The site on this SnoaL-like polyketide cyclase from Chitinophagaceae poses a mixed chemical problem. Aromatic, aliphatic and methionine side chains lie among polar groups, so a binder has to cover greasy surface while finding partners for the hydrogen-bonding atoms it takes away from water. All the structures and outcomes here are computed predictions, and none has been measured.

The target sequence: MSLRAFIHDFYENAINGKAKTRALLEPFVADETLLEHVDSFEAGFPLYRVAIEDIVEEGNRIVLRARFHGTHTGNFNGIPASGRTVEVPFMMMYHIEDGKIVQHWLFADTMDLLTQMGMMKRPEAQAAV

The starting design, a 63-residue helical minibinder: MTREEKKEVLEKVLKEVAKEEGNPIDMDLINSVVRTVMIFVPDDAPIEAHIASAIKIYRGFNQ

Predicted structure:
């Protein structure tokens, strides 16, 4: 199975619109940190989806340009639900060995996510006097 | 540095920032910031990257 096919299978079978249980994730993921991060995002954004926009692969590495879609109806890292829907572009590099993800690197604008969740007050223009 | 050691460093730094900025120590906020940083900053980045991100996020909550 190509890395492209593997990643599409991962998102469609374990992530997108799924409860992201260990049973669903275990066939694709050996990286324990990634499992914990998926748990955190699923807790905050139940049944969240990722749209893959581009894929670059070389050797045992794959890089995604992707977009996260979720509604903040759960607790995310201690942050209580806001009810807001978020749409966040991100990039992810995965290292794959023996048919499983063994390491990952997430690159996303954290402040953009938190702002969309309503947790960060945007700097306001000084009130017109 | 282990992940746990990084979390301990970030906690210490945020407590110091809270004191310097006259904020009460809010461990729920501090823990939320630390957990968020550990997701979004790569484990193999220099600890300074984790610290910079933690301070930025913490200050964003206290605006």
């Amino acid at each position: 199975m190509s890395l492209r096919a593997f990643i599409h299978d991962f998102y469609e079978n374990a992530i997108n619109g799924k409860a992201k249980t260990r049973a669903l994730l275990e066939p694709f993921v050996a990286d324990e940190t990634l499992l914990e991060h998926v748990d955190s995002f699923e807790a905050g954004f139940p049944l969240y989806r990722v749209a893959i926009e581009d894929i670059v692969e070389e050797g045992n590495r794959i890089v995604l340009r992707a977009r996260f879609h979720g509604t903040h109806t759960g607790n995310f890292n201690g942050i209580p639900a806001s009810g807001r829907t978020v749409e966040v572009p991100f990039m992810m590099m995965y290292h794959i060995e023996d048919g499983k993800i063994v390491q990952h690197w997430l690159f996303a604008d954290t402040m953009d996510l938190l702002t969309q969740m309503g947790m960060m007050k945007r700097p306001e223009a000084q009130a017109a006097v | 540095m282990t992940r746990e050691e990084k979390k301990e460093v970030l906690e210490k730094v945020l407590k110091e920032v809270a004191k310097e900025e006259g904020n009460p120590i809010d461990m729920d906020l501090i823990n939320s910031v630390v957990r968020t940083v550990m997701i979004f900053v790569p484990d193999d980045a220099p600890i300074e990257a984790h610290i910079a991100s933690a301070i930025k996020i913490y200050r964003g909550f206290n605006q």

The binder meets the target through its second helix, its third helix and the loop between them. Each mutant is made from the working design, the best one so far, and compared with it. Residues belong to the binder unless marked as the target's.

## Mutant 1: Ile57 to His

Ile57, on the third helix, rests against target Thr110, Met111 and Leu114. With histidine there, the mutant ranks far lower and has no reliable binding pose. A flat, polar imidazole is probably a poor substitute for branched hydrocarbon on this largely nonpolar patch.

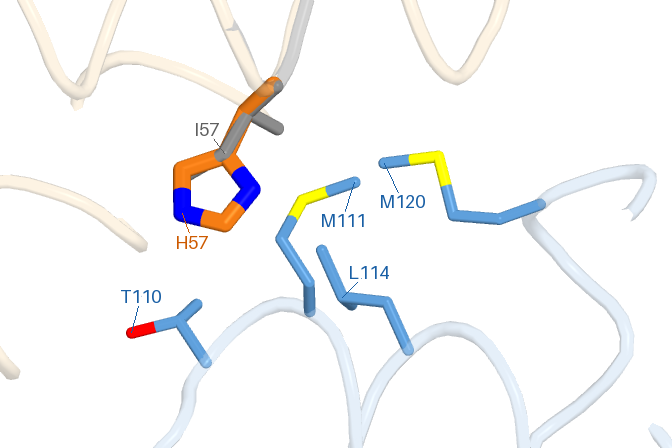
Ile57 to His is overlaid on the working design's pose, with the old side chain gray, the new one orange, and target Thr110, Met111, Leu114 and Met120 blue. Each close-up shows one of several predicted models, with close polar atoms joined by dashes; some don't hold up in repeat predictions, and the text doesn't count them.

## Mutant 2: Ser32 to Arg, Ile57 to Glu

Ser32, on the second helix, hydrogen-bonds to the backbone of target Asn77, while Ile57 covers the patch around target Met111. This pair is far inferior by the score, and its placement is uncertain. Burying a carboxylate is a likely cost, although the arginine may contribute.

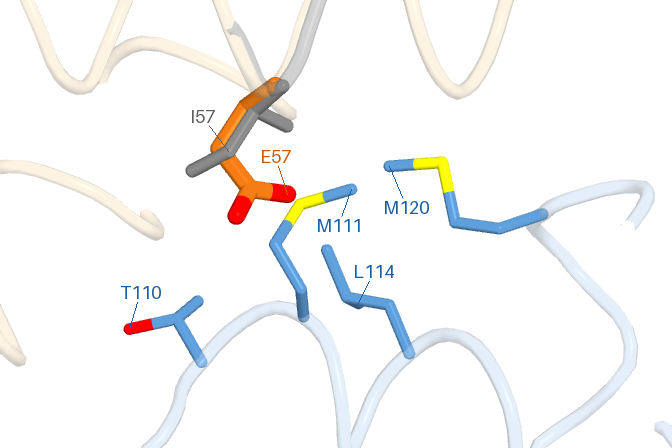
Ile57 to Glu is overlaid on the working design's pose beside target Thr110, Met111 and Leu114.

## Mutant 3: Ile39 to Val, Phe40 to Tyr

Toward the end of the second helix, Ile39 touches target His37 and Phe41, and Phe40 nestles among target Phe41, Leu106, Ala108, Thr110 and Leu113. The mutant ranks far lower, and no convincing complex emerges. The added hydroxyl may lack room or a partner in that pocket, or valine may be too short.

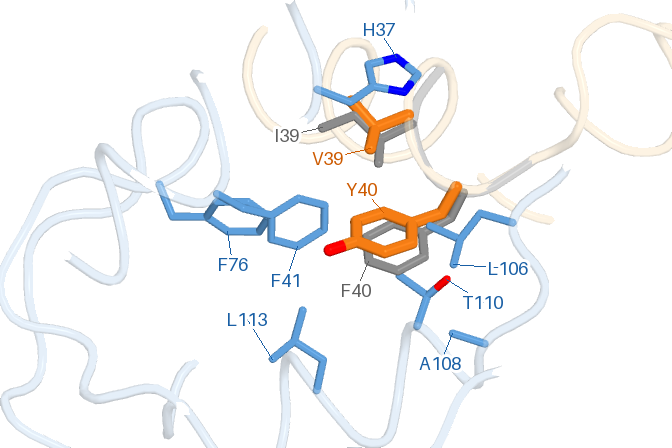
Ile39 to Val and Phe40 to Tyr are overlaid on the working design's pose near target His37, Phe41 and Leu106.

## Mutant 4: Ser53 to His

Ser53, on the third helix, has no consistent contact with the target. Histidine ranks higher, and this becomes the working design. His53 hydrogen-bonds to target Thr110, while Ile57 loses contact with target Leu114. The longer side chain apparently reaches a polar partner that serine cannot.

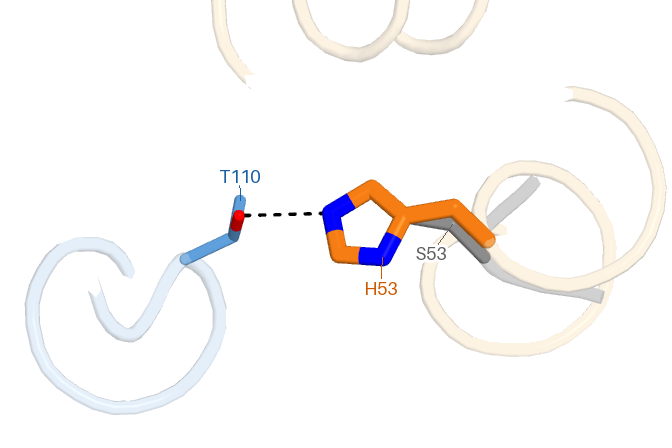
Ser53 to His is shown beside target Thr110.

## Mutant 5: Phe40 to Tyr, Lys56 to Met

Phe40 occupies its nonpolar pocket, and Lys56, on the third helix, lies against target Met111. By the score the result is far inferior, with no dependable pose. A second failure involving Tyr40 casts suspicion on the hydroxyl, though neither mutant tests it alone.

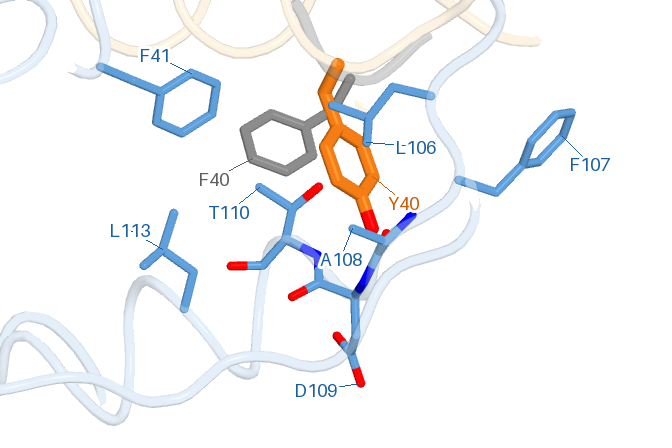
Phe40 to Tyr is overlaid on the working design's pose among target Phe41, Leu106, Ala108 and Leu113.

## Mutant 6: Arg35 to Thr, His53 to Asn

Arg35, on the second helix, leans on target Asn77, and His53 bonds to target Thr110. Changing both ranks far lower. Thr35 still touches target Asn77, but Asn53 finds no lasting partner. The missing hydrogen bond is a plausible cause, though the effects cannot be separated.

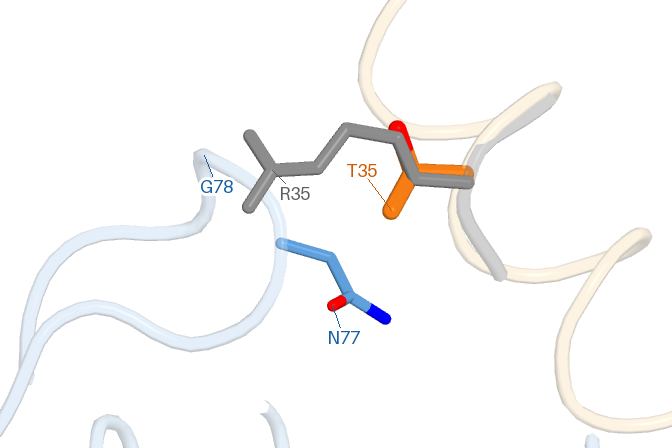
Arg35 to Thr is shown near target Asn77 and Gly78.

## Mutant 7: Pro42 to Met

Pro42, in the connecting loop, sits against Trp105 on a target strand. Methionine is far inferior by the score. It contacts target Phe107 instead, and Ile57 regains target Leu114. These contacts presumably cannot replace proline's fit against the indole or its stiffening of the loop.

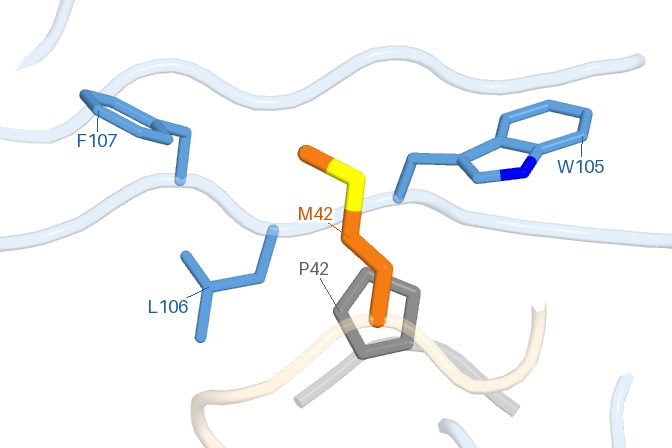
Pro42 to Met is shown with target Trp105, Leu106 and Phe107.

## Mutant 8: Ser32 to Tyr, Gly60 to Met

Ser32 bonds to the backbone of target Asn77, while Gly60, on the third helix, only grazes target Met111 and Met120. The mutant ranks far lower and cannot be placed with confidence. Both mutations add considerable bulk, so crowding at either position could be responsible.

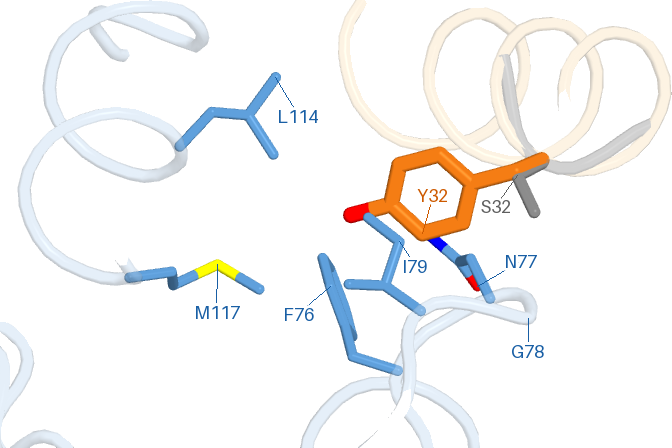
Ser32 to Tyr is overlaid on the working design's pose near target Phe76, Asn77, Gly78 and Ile79.

## Mutant 9: Ser32 to Arg, Asp43 to Ser

Both original residues make hydrogen bonds, Ser32 to the backbone of target Asn77 and the loop residue Asp43 to target Thr33. The combination ranks far lower. Both bonds disappear, as does that between Thr36 and target Asn77. Arg32 now lies on target Gly78 and Ile79, and Arg3 forms a salt bridge with target Glu36, which seems too little compensation.

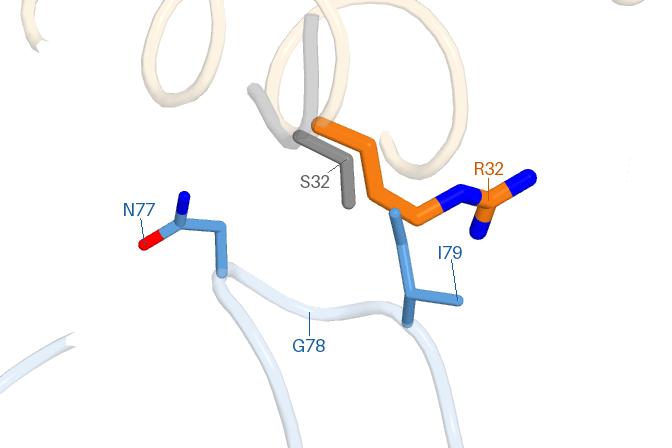
Ser32 to Arg is shown beside target Asn77, Gly78 and Ile79.

## Mutant 10: Ser32 to Thr

Here the serine that bonds to target Asn77 gains a methyl group. The ranking is essentially unchanged, so serine stays. Thr32 keeps the backbone hydrogen bond and also touches target Ile79, suggesting that the bond matters more than the extra contact.

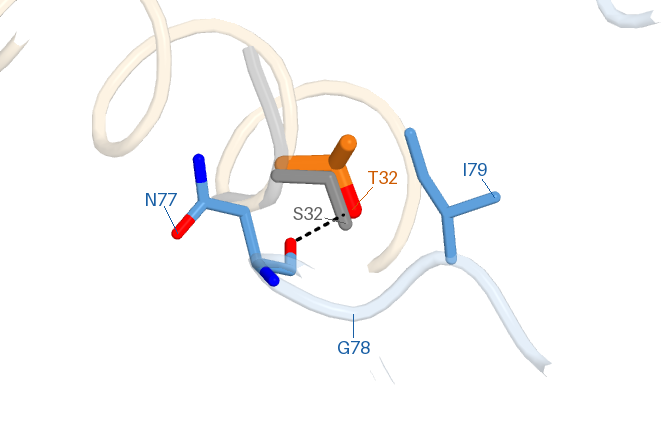
Ser32 to Thr is shown beside target Asn77, Gly78 and Ile79.

## Mutant 11: Arg3 to Gln, Ile57 to Ser

Arg3, on the first helix, brushes target Thr33, Glu36 and His37, and Ile57 now rests on target Thr110. This mutant is far inferior by the score and lacks a trustworthy pose. Losing hydrocarbon at position 57 would fit the earlier results, although a cost from Gln3 cannot be excluded.

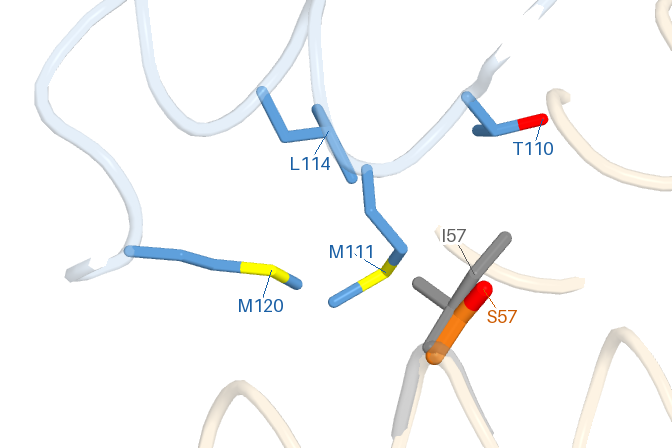
Ile57 to Ser is overlaid on the working design's pose near target Thr110, Met111 and Leu114.

## Mutant 12: Arg35 to Lys, Thr36 to Ile

These second-helix neighbours both meet target Asn77, Arg35 by packing and Thr36 through a hydrogen bond. The mutant is superior by the score, and both mutations join His53 in the working design. Lys35 and Ile36 each lie against that asparagine, without the threonine's bond. More nonpolar surface may suit this target loop, but neither mutation can take sole credit.

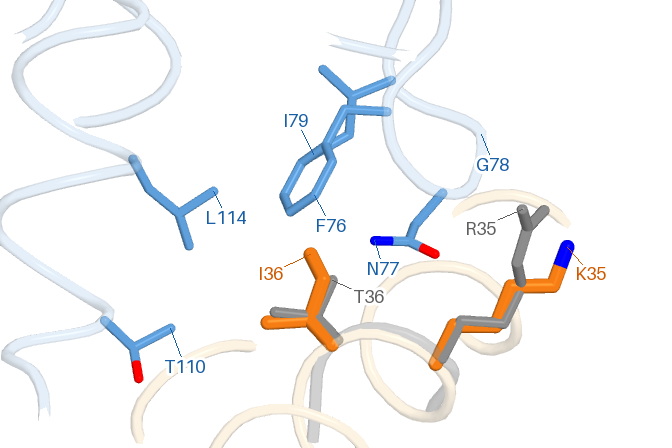
Arg35 to Lys and Thr36 to Ile are shown near target Phe76, Asn77 and Ile79.

## Mutant 13: Glu4 to Lys, Ser32 to Thr

Glu4, on the first helix, has no regular target partner, whereas Ser32 bonds to the backbone of target Asn77. The pair ranks about level and is not kept. Lys4 stays out of the interface. Thr32 preserves the bond and adds target Ile79, while Ile36 loses target Asn77, perhaps an even trade.

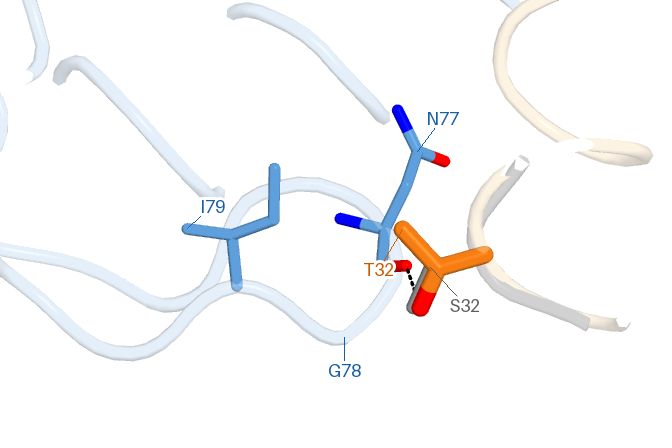
Ser32 to Thr is shown with target Asn77, Gly78 and Ile79.

## Mutant 14: Asp44 to Met

Asp44, in the connecting loop, hydrogen-bonds to target Trp105. With methionine the design ranks far lower. Met44 only skims the tryptophan, Pro42 comes off it, and Ile36 loses target Asn77, although Ile57 gains target Leu114 and Met120. The aspartate's bond probably helps to seat the whole loop.

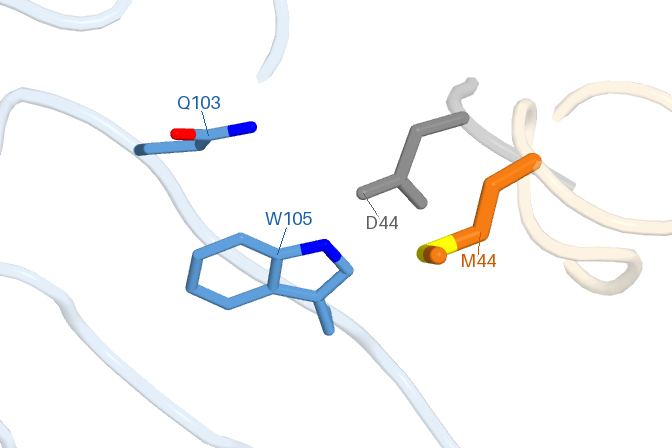
Asp44 to Met is shown near target Gln103 and Trp105.

## Mutant 15: Lys12 to Glu

Lys12 sits on the first helix, clear of the target. Reversing its charge leaves the ranking about the same, and lysine is retained. Glu12 makes no persistent contact either, which likely explains the indifference.

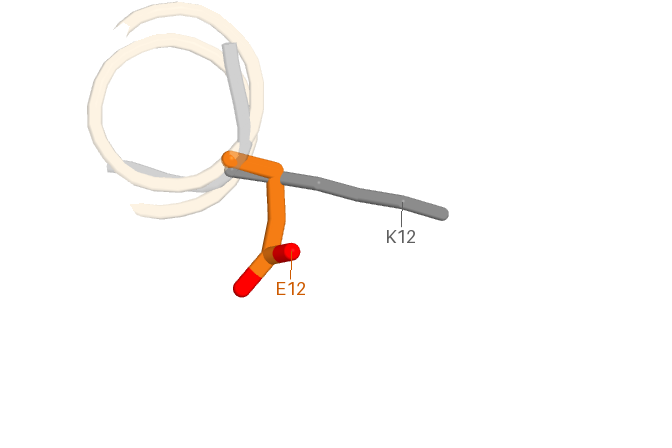
Lys12 to Glu is shown with no target residue near enough to draw.

## Mutant 16: Ser32 to Thr

Ser32, still bonded to the backbone of target Asn77, is now mutated alone in the presence of Lys35 and Ile36. The mutant is comparable by the score, and serine remains. Again the bond survives, Thr32 reaches target Ile79, and Ile36 loses target Asn77, so that exchange does not depend on Lys4.

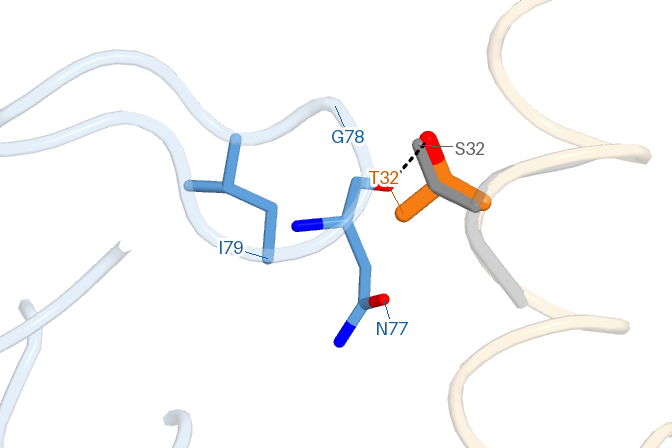
Ser32 to Thr is shown against target Asn77, Gly78 and Ile79.

## Mutant 17: Ser32 to Asn

An amide replaces the hydroxyl of the serine that bonds to target Asn77. This ranks lower. Asn32 touches target Asn77 and Gly78 without the backbone bond, and Phe61 picks up target Ile79. A short hydroxyl side chain seems to offer better geometry for this backbone.

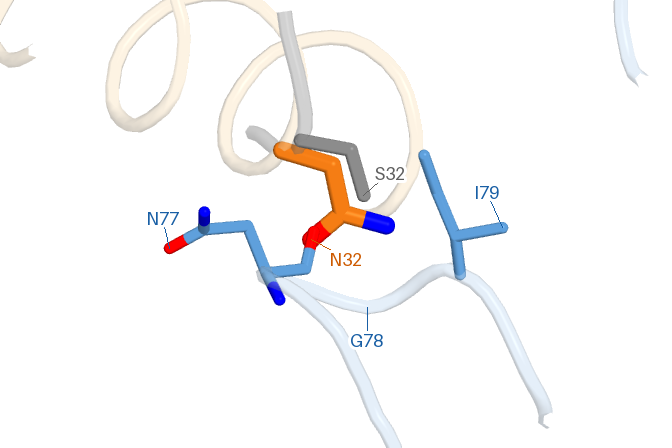
Ser32 to Asn is shown beside target Asn77, Gly78 and Ile79.

## Mutant 18: Lys56 to Tyr, Phe61 to Ile

On the third helix, Lys56 lies against target Met111, and Phe61 spans target Leu114, Met119 and Met120. The double mutant is inferior by the score. Tyr56 keeps target Met111, but Ile61 holds only target Met120. Elsewhere, Ile36 gains target Phe76 and Ile57 gains target Leu114. Reduced coverage at position 61 may explain the drop, though the tyrosine could share the blame.

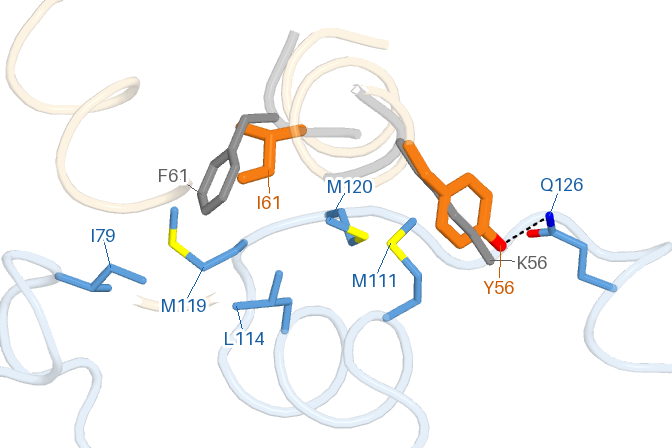
Lys56 to Tyr and Phe61 to Ile are shown with target Met111, Leu114, Met119 and Met120.

## What this target wants

The best design is mutant 12, which carries Arg35 to Lys, Thr36 to Ile and Ser53 to His. It ranks far higher than the start, and its interface is predicted with confidence.

Its sequence: MTREEKKEVLEKVLKEVAKEEGNPIDMDLINSVVKIVMIFVPDDAPIEAHIAHAIKIYRGFNQ

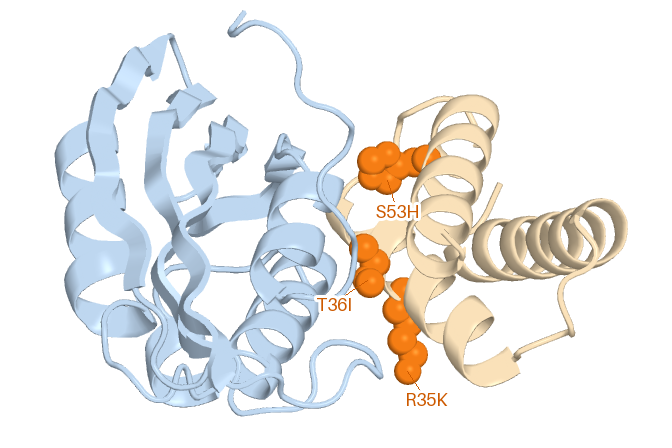
The final complex shows the target in pale blue and the binder in pale orange, with the mutated Lys35, Ile36 and His53 side chains as orange spheres.

The predictions favor a nonpolar core, with Ile39 against target His37 and Phe41, Phe40 in the pocket around target Leu106 and Ala108, Ile57 on target Thr110, and Phe61 across target Leu114, Met119 and Met120. Lys56 flanks it at target Met111. Of these positions only 57 is tested alone, so the case for the others is less direct.

Around that core, they favor well-placed hydrogen bonds: serine or threonine at 32 for the backbone of target Asn77, histidine at 53 for target Thr110, and aspartate at 44 for target Trp105, with Pro42 against the same ring. Lys35 and Ile36 are favored as a pair beside target Asn77.

The models disfavor polar or charged residues at 57, methionine at 42 or 44, larger residues that forfeit the bond at 32, and probably tyrosine at 40. Charge reversals at 4 and 12 appear to matter little. Several lower-ranking mutants gain new contacts, so the predictions reward a chemical match at the key positions more than simply touching more of the target.